Q: The target is an RNA-binding protein from Hyphomicrobiales, possibly a single domain of it: MARQRERTDPPEPASPARQRIDLFIWHARFLRSRSAAADLVRKGHVRVNALRVTQPGHSLKTGDVLTLALPGRTWIVRVEAFSERRGPAEAGLALYTRLDAAMDATSA

The starting binder is a nanobody, numbered sequentially along its chain: EVQLVESGGGVVQPGGSLRLSCVASRIKSRLSAMAWYRQTPGNQRDWLATIKPFSDKYYADSVKGRFTVSRDNAKNTVYLQMNSLRPEDTALYYCRDIIRGYWGQGTLVTVSS

Computed backbone of the complex, before any changes:
Amino acid sequence: MARQRERTDPPEPASPARQRIDLFIWHARFLRSRSAAADLVRKGHVRVNALRVTQPGHSLKTGDVLTLALPGRTWIVRVEAFSERRGPAEAGLALYTRLDAAMDATSA
Amino acid sequence: EVQLVESGGGVVQPGGSLRLSCVASRIKSRLSAMAWYRQTPGNQRDWLATIKPFSDKYYADSVKGRFTVSRDNAKNTVYLQMNSLRPEDTALYYCRDIIRGYWGQGTLVTVSS
């Protein structure tokens, strides 16, 4: 019954098509805990595609543009992908592309 | 589990070119952020290039201008075009799914006169 073994296909992880914004902020390592990420959202410090979002469970999709008002600096990022867990820093950096690094002269 | 298979390695003279491919199989969704690394015996794997799902590309200084990463999402394939090859580019080349953490088995590139 359980087997597993000569199979080539156990749950190939389907990349999530969407992910809660608090999980994404935490998985991408913008903040050190999920609760801090949820608080950032609840306090109105996050915009998705220019619209303020206050629900930590807001569902993101790849290609969404986030504005994150973090301590010390606002970040503008495009969502590239989602991960099933918070991984090492390298994996977190791969989840997004900073748009404000390429647009520092023009970002607010 | 995702399986990554590199190909396209071989022997080439200095100044030559090779194109490596990395095909992902057993994947039910599109490729995530993919990277190329290389390794010589007794050393750690060195990062060379990364391509993100929306095709933003990043390169190590040692290969910038000579190597180009690209992707074909319809084929679940990532490529590394290597131009102006040097003997110090001789290595085992790996692709990696950075987000899922999988490595391929590697393809050998030998640059020698």

Where do they meet?

A: The site spans the target's strand residues R78 and V79, the loop from E80 to S83, a helix carrying E90 and A94, and the strand residues Y96 and T97, with T62, G63, A14 and S15 alongside. The binder's CDR2 lies around target E80, CDR3 meets the helix, and CDR1 reaches the N-terminal stretch. All structures and outcomes here are computed predictions, not laboratory measurements.

Q: Each mutant carries swaps in the binder and is compared with the working design, the best so far. Does P53N, in CDR2, improve binding?

A: No, predicted binding declines. Binder P53 rests against target E80. Asparagine keeps that contact and adds hydrogen bonds, but binder R30 loses its bond to target T62, and binder K52 leaves target A94. Proline's rigid ring may hold the loop in a useful shape.

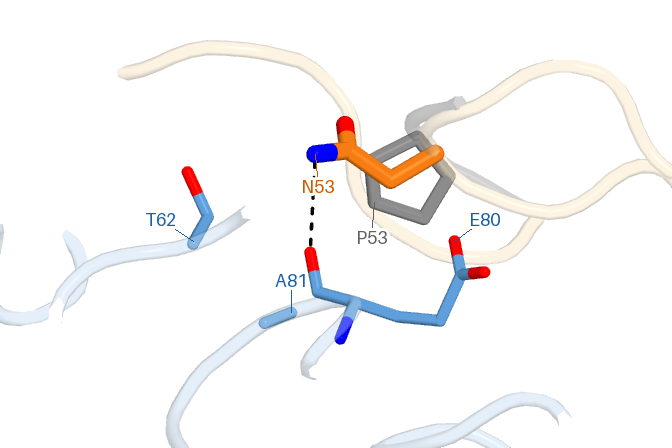
P53N, with the old side chain in gray, the new one in orange, and target T62, E80 and A81 in blue. In every panel, a dashed line is a polar contact in that particular model; the text goes by what most predictions agree on, which may be fewer bonds.

Q: Assess whether P53Y damages binding.

A: It does; modelled binding suffers. Tyrosine trades proline's snug contact with target E80 for a backbone hydrogen bond. The binder moves, its K28 losing target E12 and its K52 losing target A94.

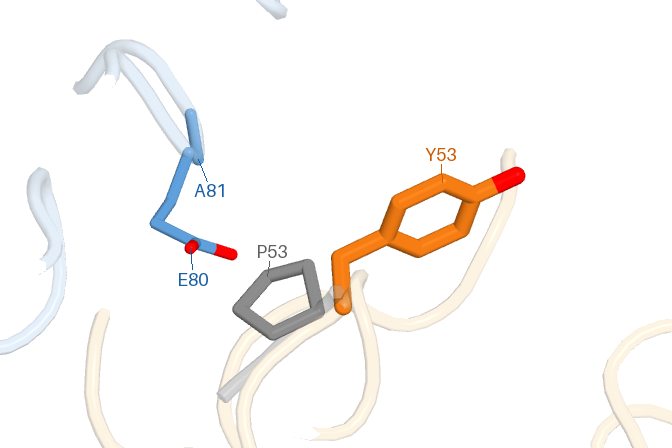
P53Y beside target E80 and A81.

Q: Would P53R+Y58L make a stronger or weaker binder?

A: Much weaker, by prediction, with no reliable placement on the target. These CDR2 swaps remove the proline next to target E80 and a tyrosine that grazes target T97. Arginine might seem suited to a glutamate, but neither swap can be judged separately here.

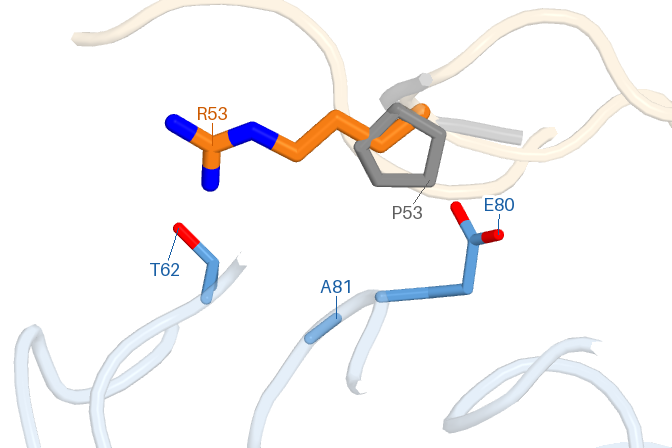
P53R with target T62, E80 and A81.

Q: Does S29T+Y58M improve on the working design?

A: No, computed binding is on a par, so the starting design stays. In CDR1, S29 hydrogen-bonds to the backbone of target S15, whereas neither new residue holds a steady contact. Binder R30 loses target T62 while binder D56 gains target T97. The lost bonds seem dispensable.

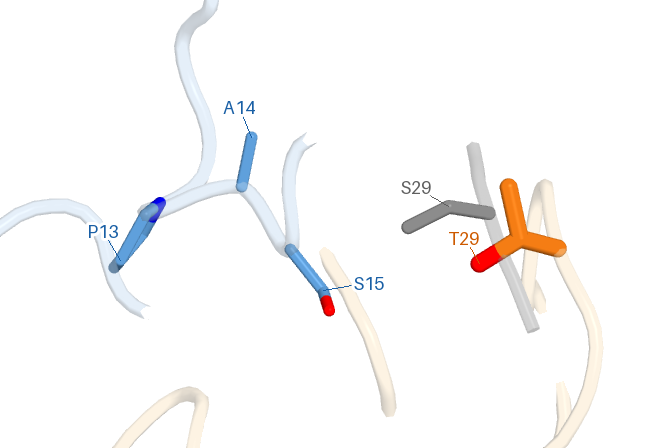
S29T near target P13, A14 and S15.

Q: Is F54H+I99G damaging?

A: It is; predicted binding suffers badly, and the binding position becomes uncertain. In CDR2, F54 lies against target T62, G63, R78 and E80. In CDR3, I99 covers target S83, A94 and L95. Histidine is more polar and glycine has no side chain, so both patches probably lose nonpolar cover.

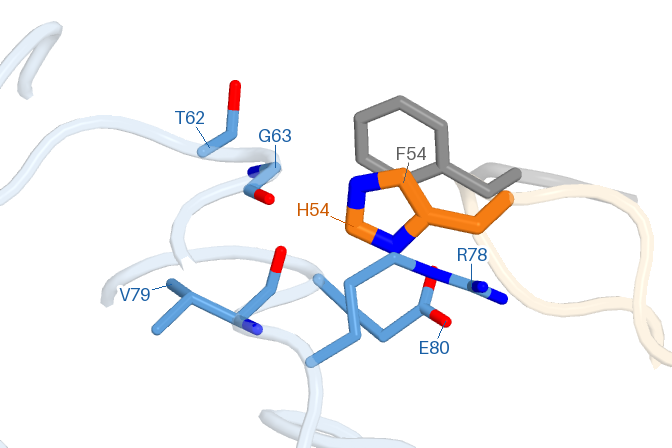
F54H laid onto the earlier design's pose, with target T62, G63, R78 and E80.

Q: With S29L+A33T, is the binder stronger or weaker?

A: Far weaker in the prediction, which settles on no trustworthy arrangement. In CDR1, leucine cannot make the serine's side-chain bond to target S15, and threonine brings a hydroxyl where alanine skims the nonpolar target A94. Either could be responsible.

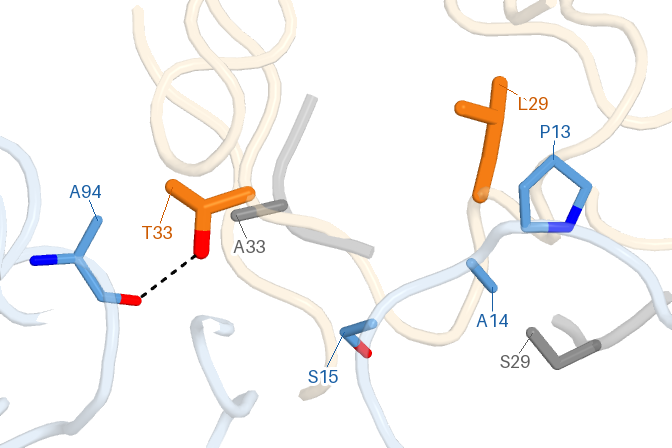
S29L+A33T with target P13, A14, S15 and A94.

Q: Does A33V+D56T bind better?

A: Yes, predicted binding improves, and this becomes the working design. Valine turns a glancing touch on target A94 into real packing. In CDR2, D56 forms a salt bridge with target R78 but sits near the like charge of target E80; neutral threonine hydrogen-bonds to that arginine without the repulsion. Either swap may supply the gain. The binder also repositions, its K28 and R30 releasing target E12 and T62.

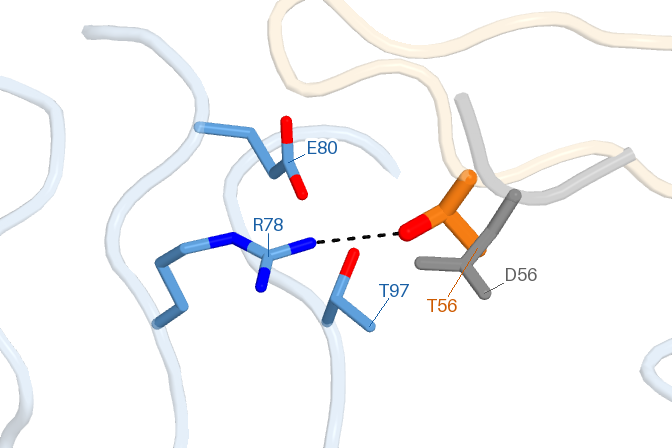
D56T with target R78, E80 and T97.

Q: Assess whether adding P53N+S55G does harm.

A: It does; expected binding falls. Asparagine again adds hydrogen bonds with target E80, and the binder sits differently. Position 55 has no lasting contact either way. Losing a proline while gaining a glycine may leave CDR2 too flexible.

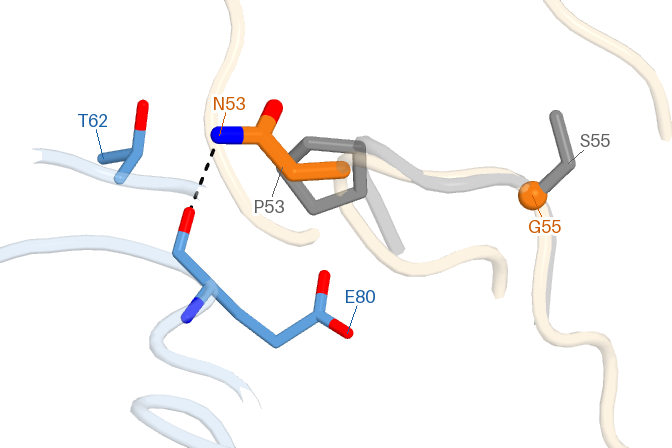
P53N+S55G near target T62 and E80, with the old binder laid onto the new pose.

Q: Would you call P53N+Y58I stronger or weaker?

A: Weaker, as modelled. Asparagine bonds to target E80 but lacks proline's packing, and isoleucine drops tyrosine's light touches on target T97, M103 and D104. Binder I99 gains target A94, but binder K52 loses it, and binder F54 loses its backbone bond to target E80.

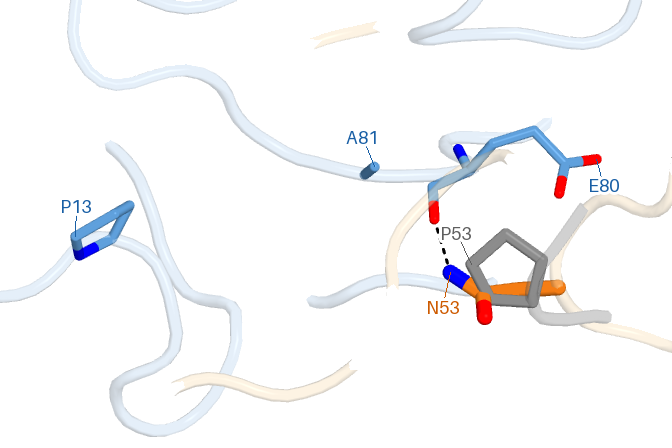
P53N with target P13, E80 and A81.

Q: Is S32L+P53N an improvement?

A: No, predicted binding is about level, and the pair is not kept. In CDR1, leucine presses against target A81, which serine only brushes. Asparagine makes its usual bonds to target E80, and binder R100 picks up target A14. One swap may be offsetting the other.

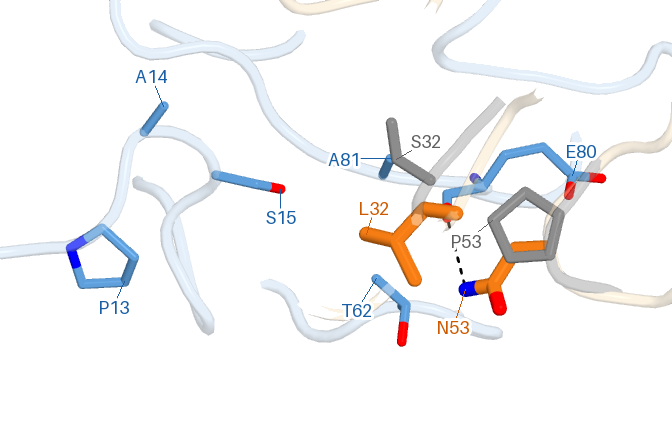
S32L+P53N with target A14, T62, E80 and A81.

Q: Does P53N alone damage this working design?

A: It does; computed binding suffers. Despite asparagine's bonds to target E80, binder K52 loses its bond to the backbone of target L93, and binder F54 its backbone bond to target E80. New hydrogen bonds seem to come at the neighbours' expense.

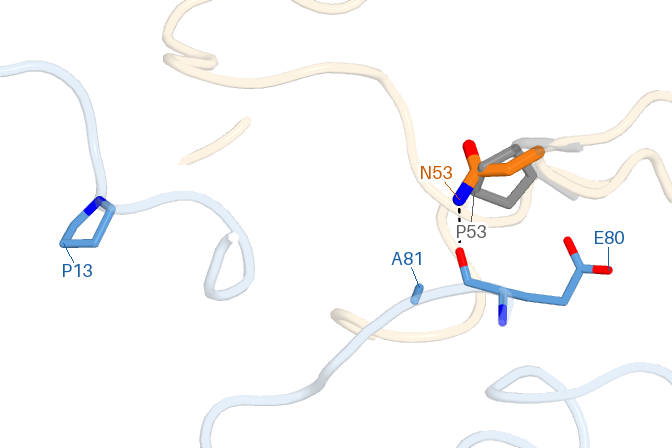
P53N beside target P13, E80 and A81.

Q: Stronger or weaker with I98L, in CDR3?

A: Weaker, by prediction. Isoleucine fits against E90 and A94 on the target helix, while leucine only skims target E90 and A91, though binder I99 gains target A81. The two side chains are the same size, so branching near the backbone probably matters.

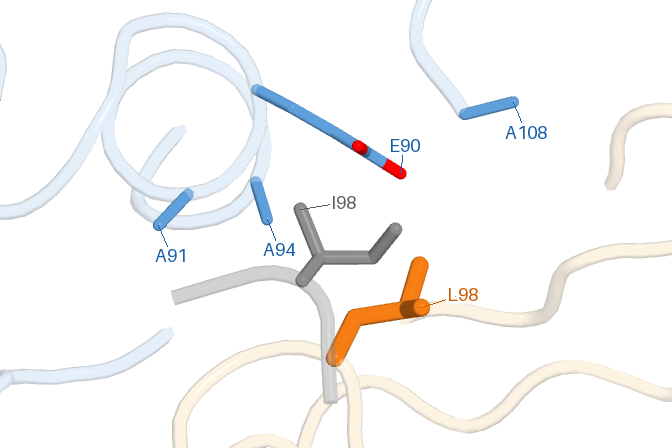
I98L with target E90, A91 and A94.

Q: Does K52R, in CDR2, improve binding?

A: No, predicted binding declines steeply, and no dependable complex emerges. Lysine lies along target E80 and A94 and hydrogen-bonds to the backbone of target L93 and Y96. Arginine keeps the charge, but its broad, flat tip probably cannot fit where the compact amine does.

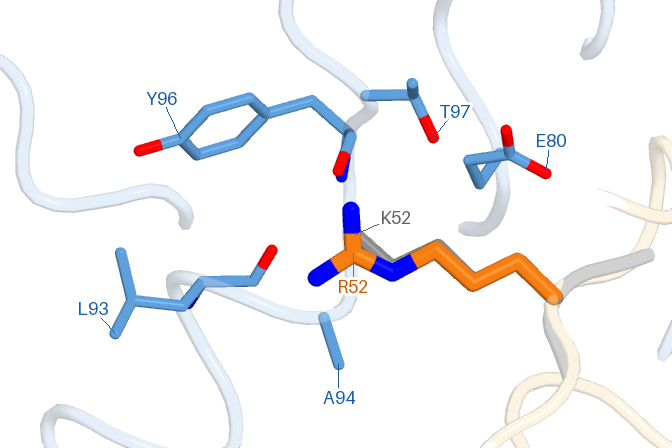
K52R laid onto the earlier design's pose, with target E80, L93, A94 and Y96.

Q: Assess whether R96K, in CDR3, damages binding.

A: It doesn't; modelled binding is stable, though the swap is not adopted. The binder adjusts its position, and lysine preserves arginine's salt bridge with target E90. Here charge appears to count for more than shape.

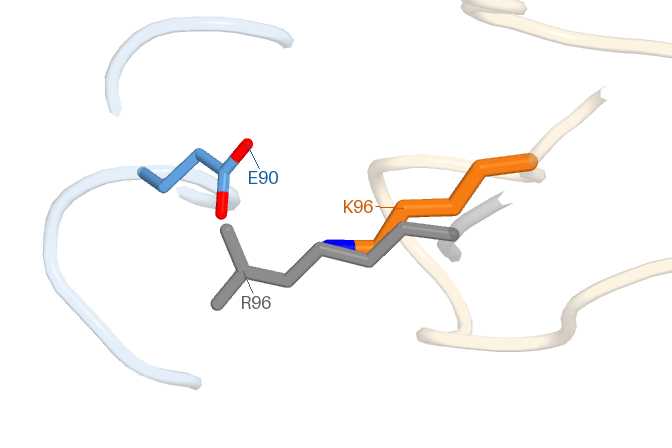
R96K with target E90.

Q: Would S32L by itself be stronger or weaker?

A: Stronger, in the prediction, and it joins A33V+D56T in the working design. Serine's faint touch on target A81 disappears, the binder resettles, and leucine makes no consistent target contact. The contacts don't explain the gain, though it fits the idea that S32L offsets P53N when they are paired.

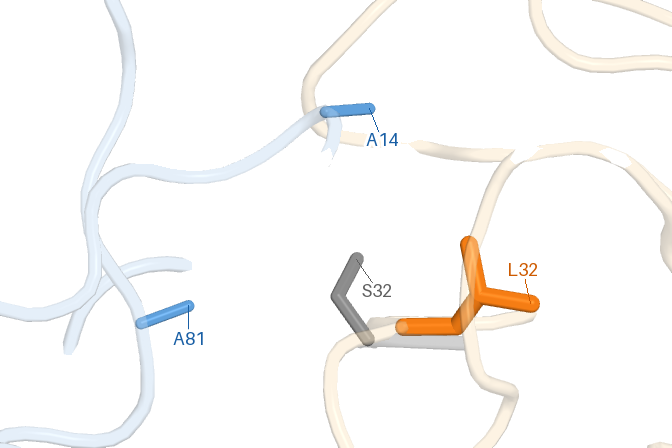
S32L near target A14 and A81.

Q: On that background, does P53Y improve binding?

A: No, predicted binding drops sharply. Tyrosine again replaces packing against target E80 with a backbone bond, and the binder is displaced. Its Y102 reaches target P13, but its framework Y37 loses a hydrogen bond to target E90.

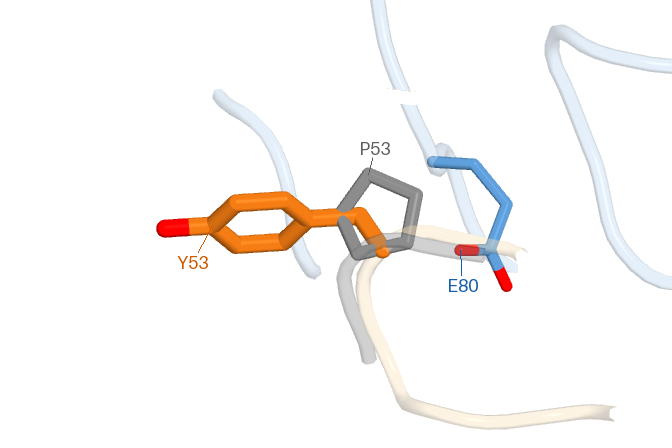
P53Y beside target E80.

Q: Does F54Y+I99V do damage?

A: It does; computed binding suffers. Tyrosine keeps phenylalanine's contacts and adds hydrogen bonds to target T62 and G63, while valine still meets target S83 and L95. The contacts alone don't account for the decline. Burying a hydroxyl could be costly, or the smaller valine could fill its space less well.

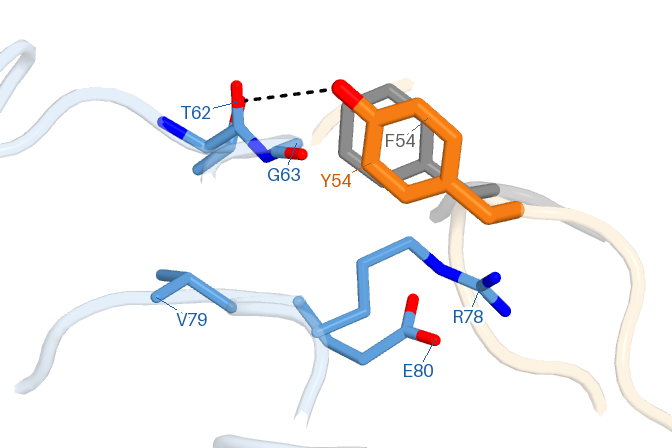
F54Y with target T62, G63, R78 and E80.

Q: Is I98A+R100P a stronger or weaker binder?

A: Predicted to be much weaker. Alanine abandons target E90 and A94, and proline loses arginine's slight contacts with target A14, S15 and F82. The binder shifts, its V33 leaving target A94 and its Y37 and R96 leaving target E90. Some contacts form elsewhere, but a hollowed or kinked CDR3 probably loosens the hold on the helix.

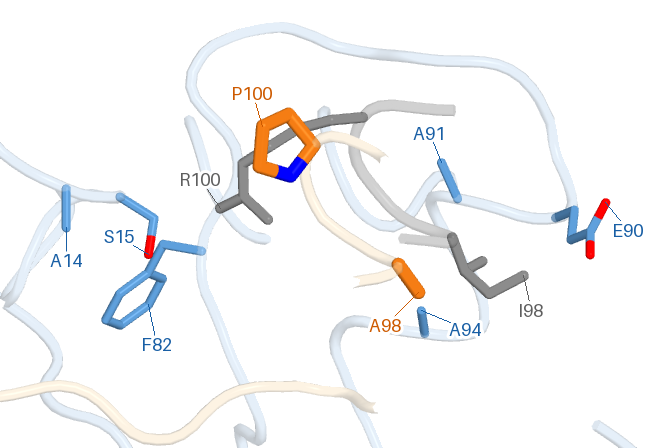
I98A+R100P with target A14, S15, F82, E90 and A94.

Q: Does P53L improve on the working design?

A: No, modelled binding declines greatly. Leucine leans on target T62 and makes a backbone bond to target E80, but loses proline's packing there. The binder moves, bringing its L32 against target A81. A nonpolar replacement fails too, suggesting that proline's shape is what counts.

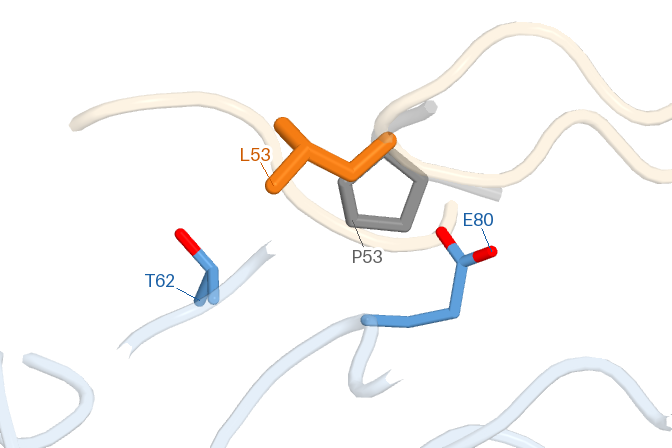
P53L with target T62 and E80.

Q: Which design comes out best overall?

A: The one carrying S32L+A33V+D56T. It is predicted to bind far better than the start, with moderate confidence in the interface. Its sequence is: EVQLVESGGGVVQPGGSLRLSCVASRIKSRLLVMAWYRQTPGNQRDWLATIKPFSTKYYADSVKGRFTVSRDNAKNTVYLQMNSLRPEDTALYYCRDIIRGYWGQGTLVTVSS

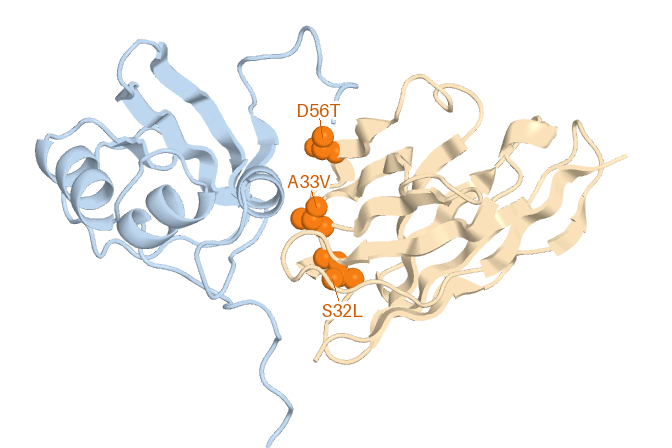
The whole final complex, with the target pale blue, the binder pale orange and the changed side chains as orange spheres.

Q: What does this target want from a binder?

A: The predictions favor a grip on two patches. Around target E80, CDR2 does best with lysine at 52 to reach the backbone of target L93 and Y96, proline at 53, and phenylalanine at 54 against target T62, G63 and R78. At the target helix, they favor isoleucine at binder 98 and a positive charge at binder 96, arginine or lysine, facing target E90 along with binder Y37. Binder I99 covers target S83 and L95, though it is never changed alone.

Valine at binder 33 against target A94 and neutral threonine at binder 56 by target R78 are favored as a pair. Leucine at binder 32 helps for reasons that remain unclear.

The predictions argue against replacing binder P53, enlarging binder K52 to arginine, or reshaping binder I98. They also warn against trusting extra hydrogen bonds, since mutants that add them around target E80 and T62 often fare worse.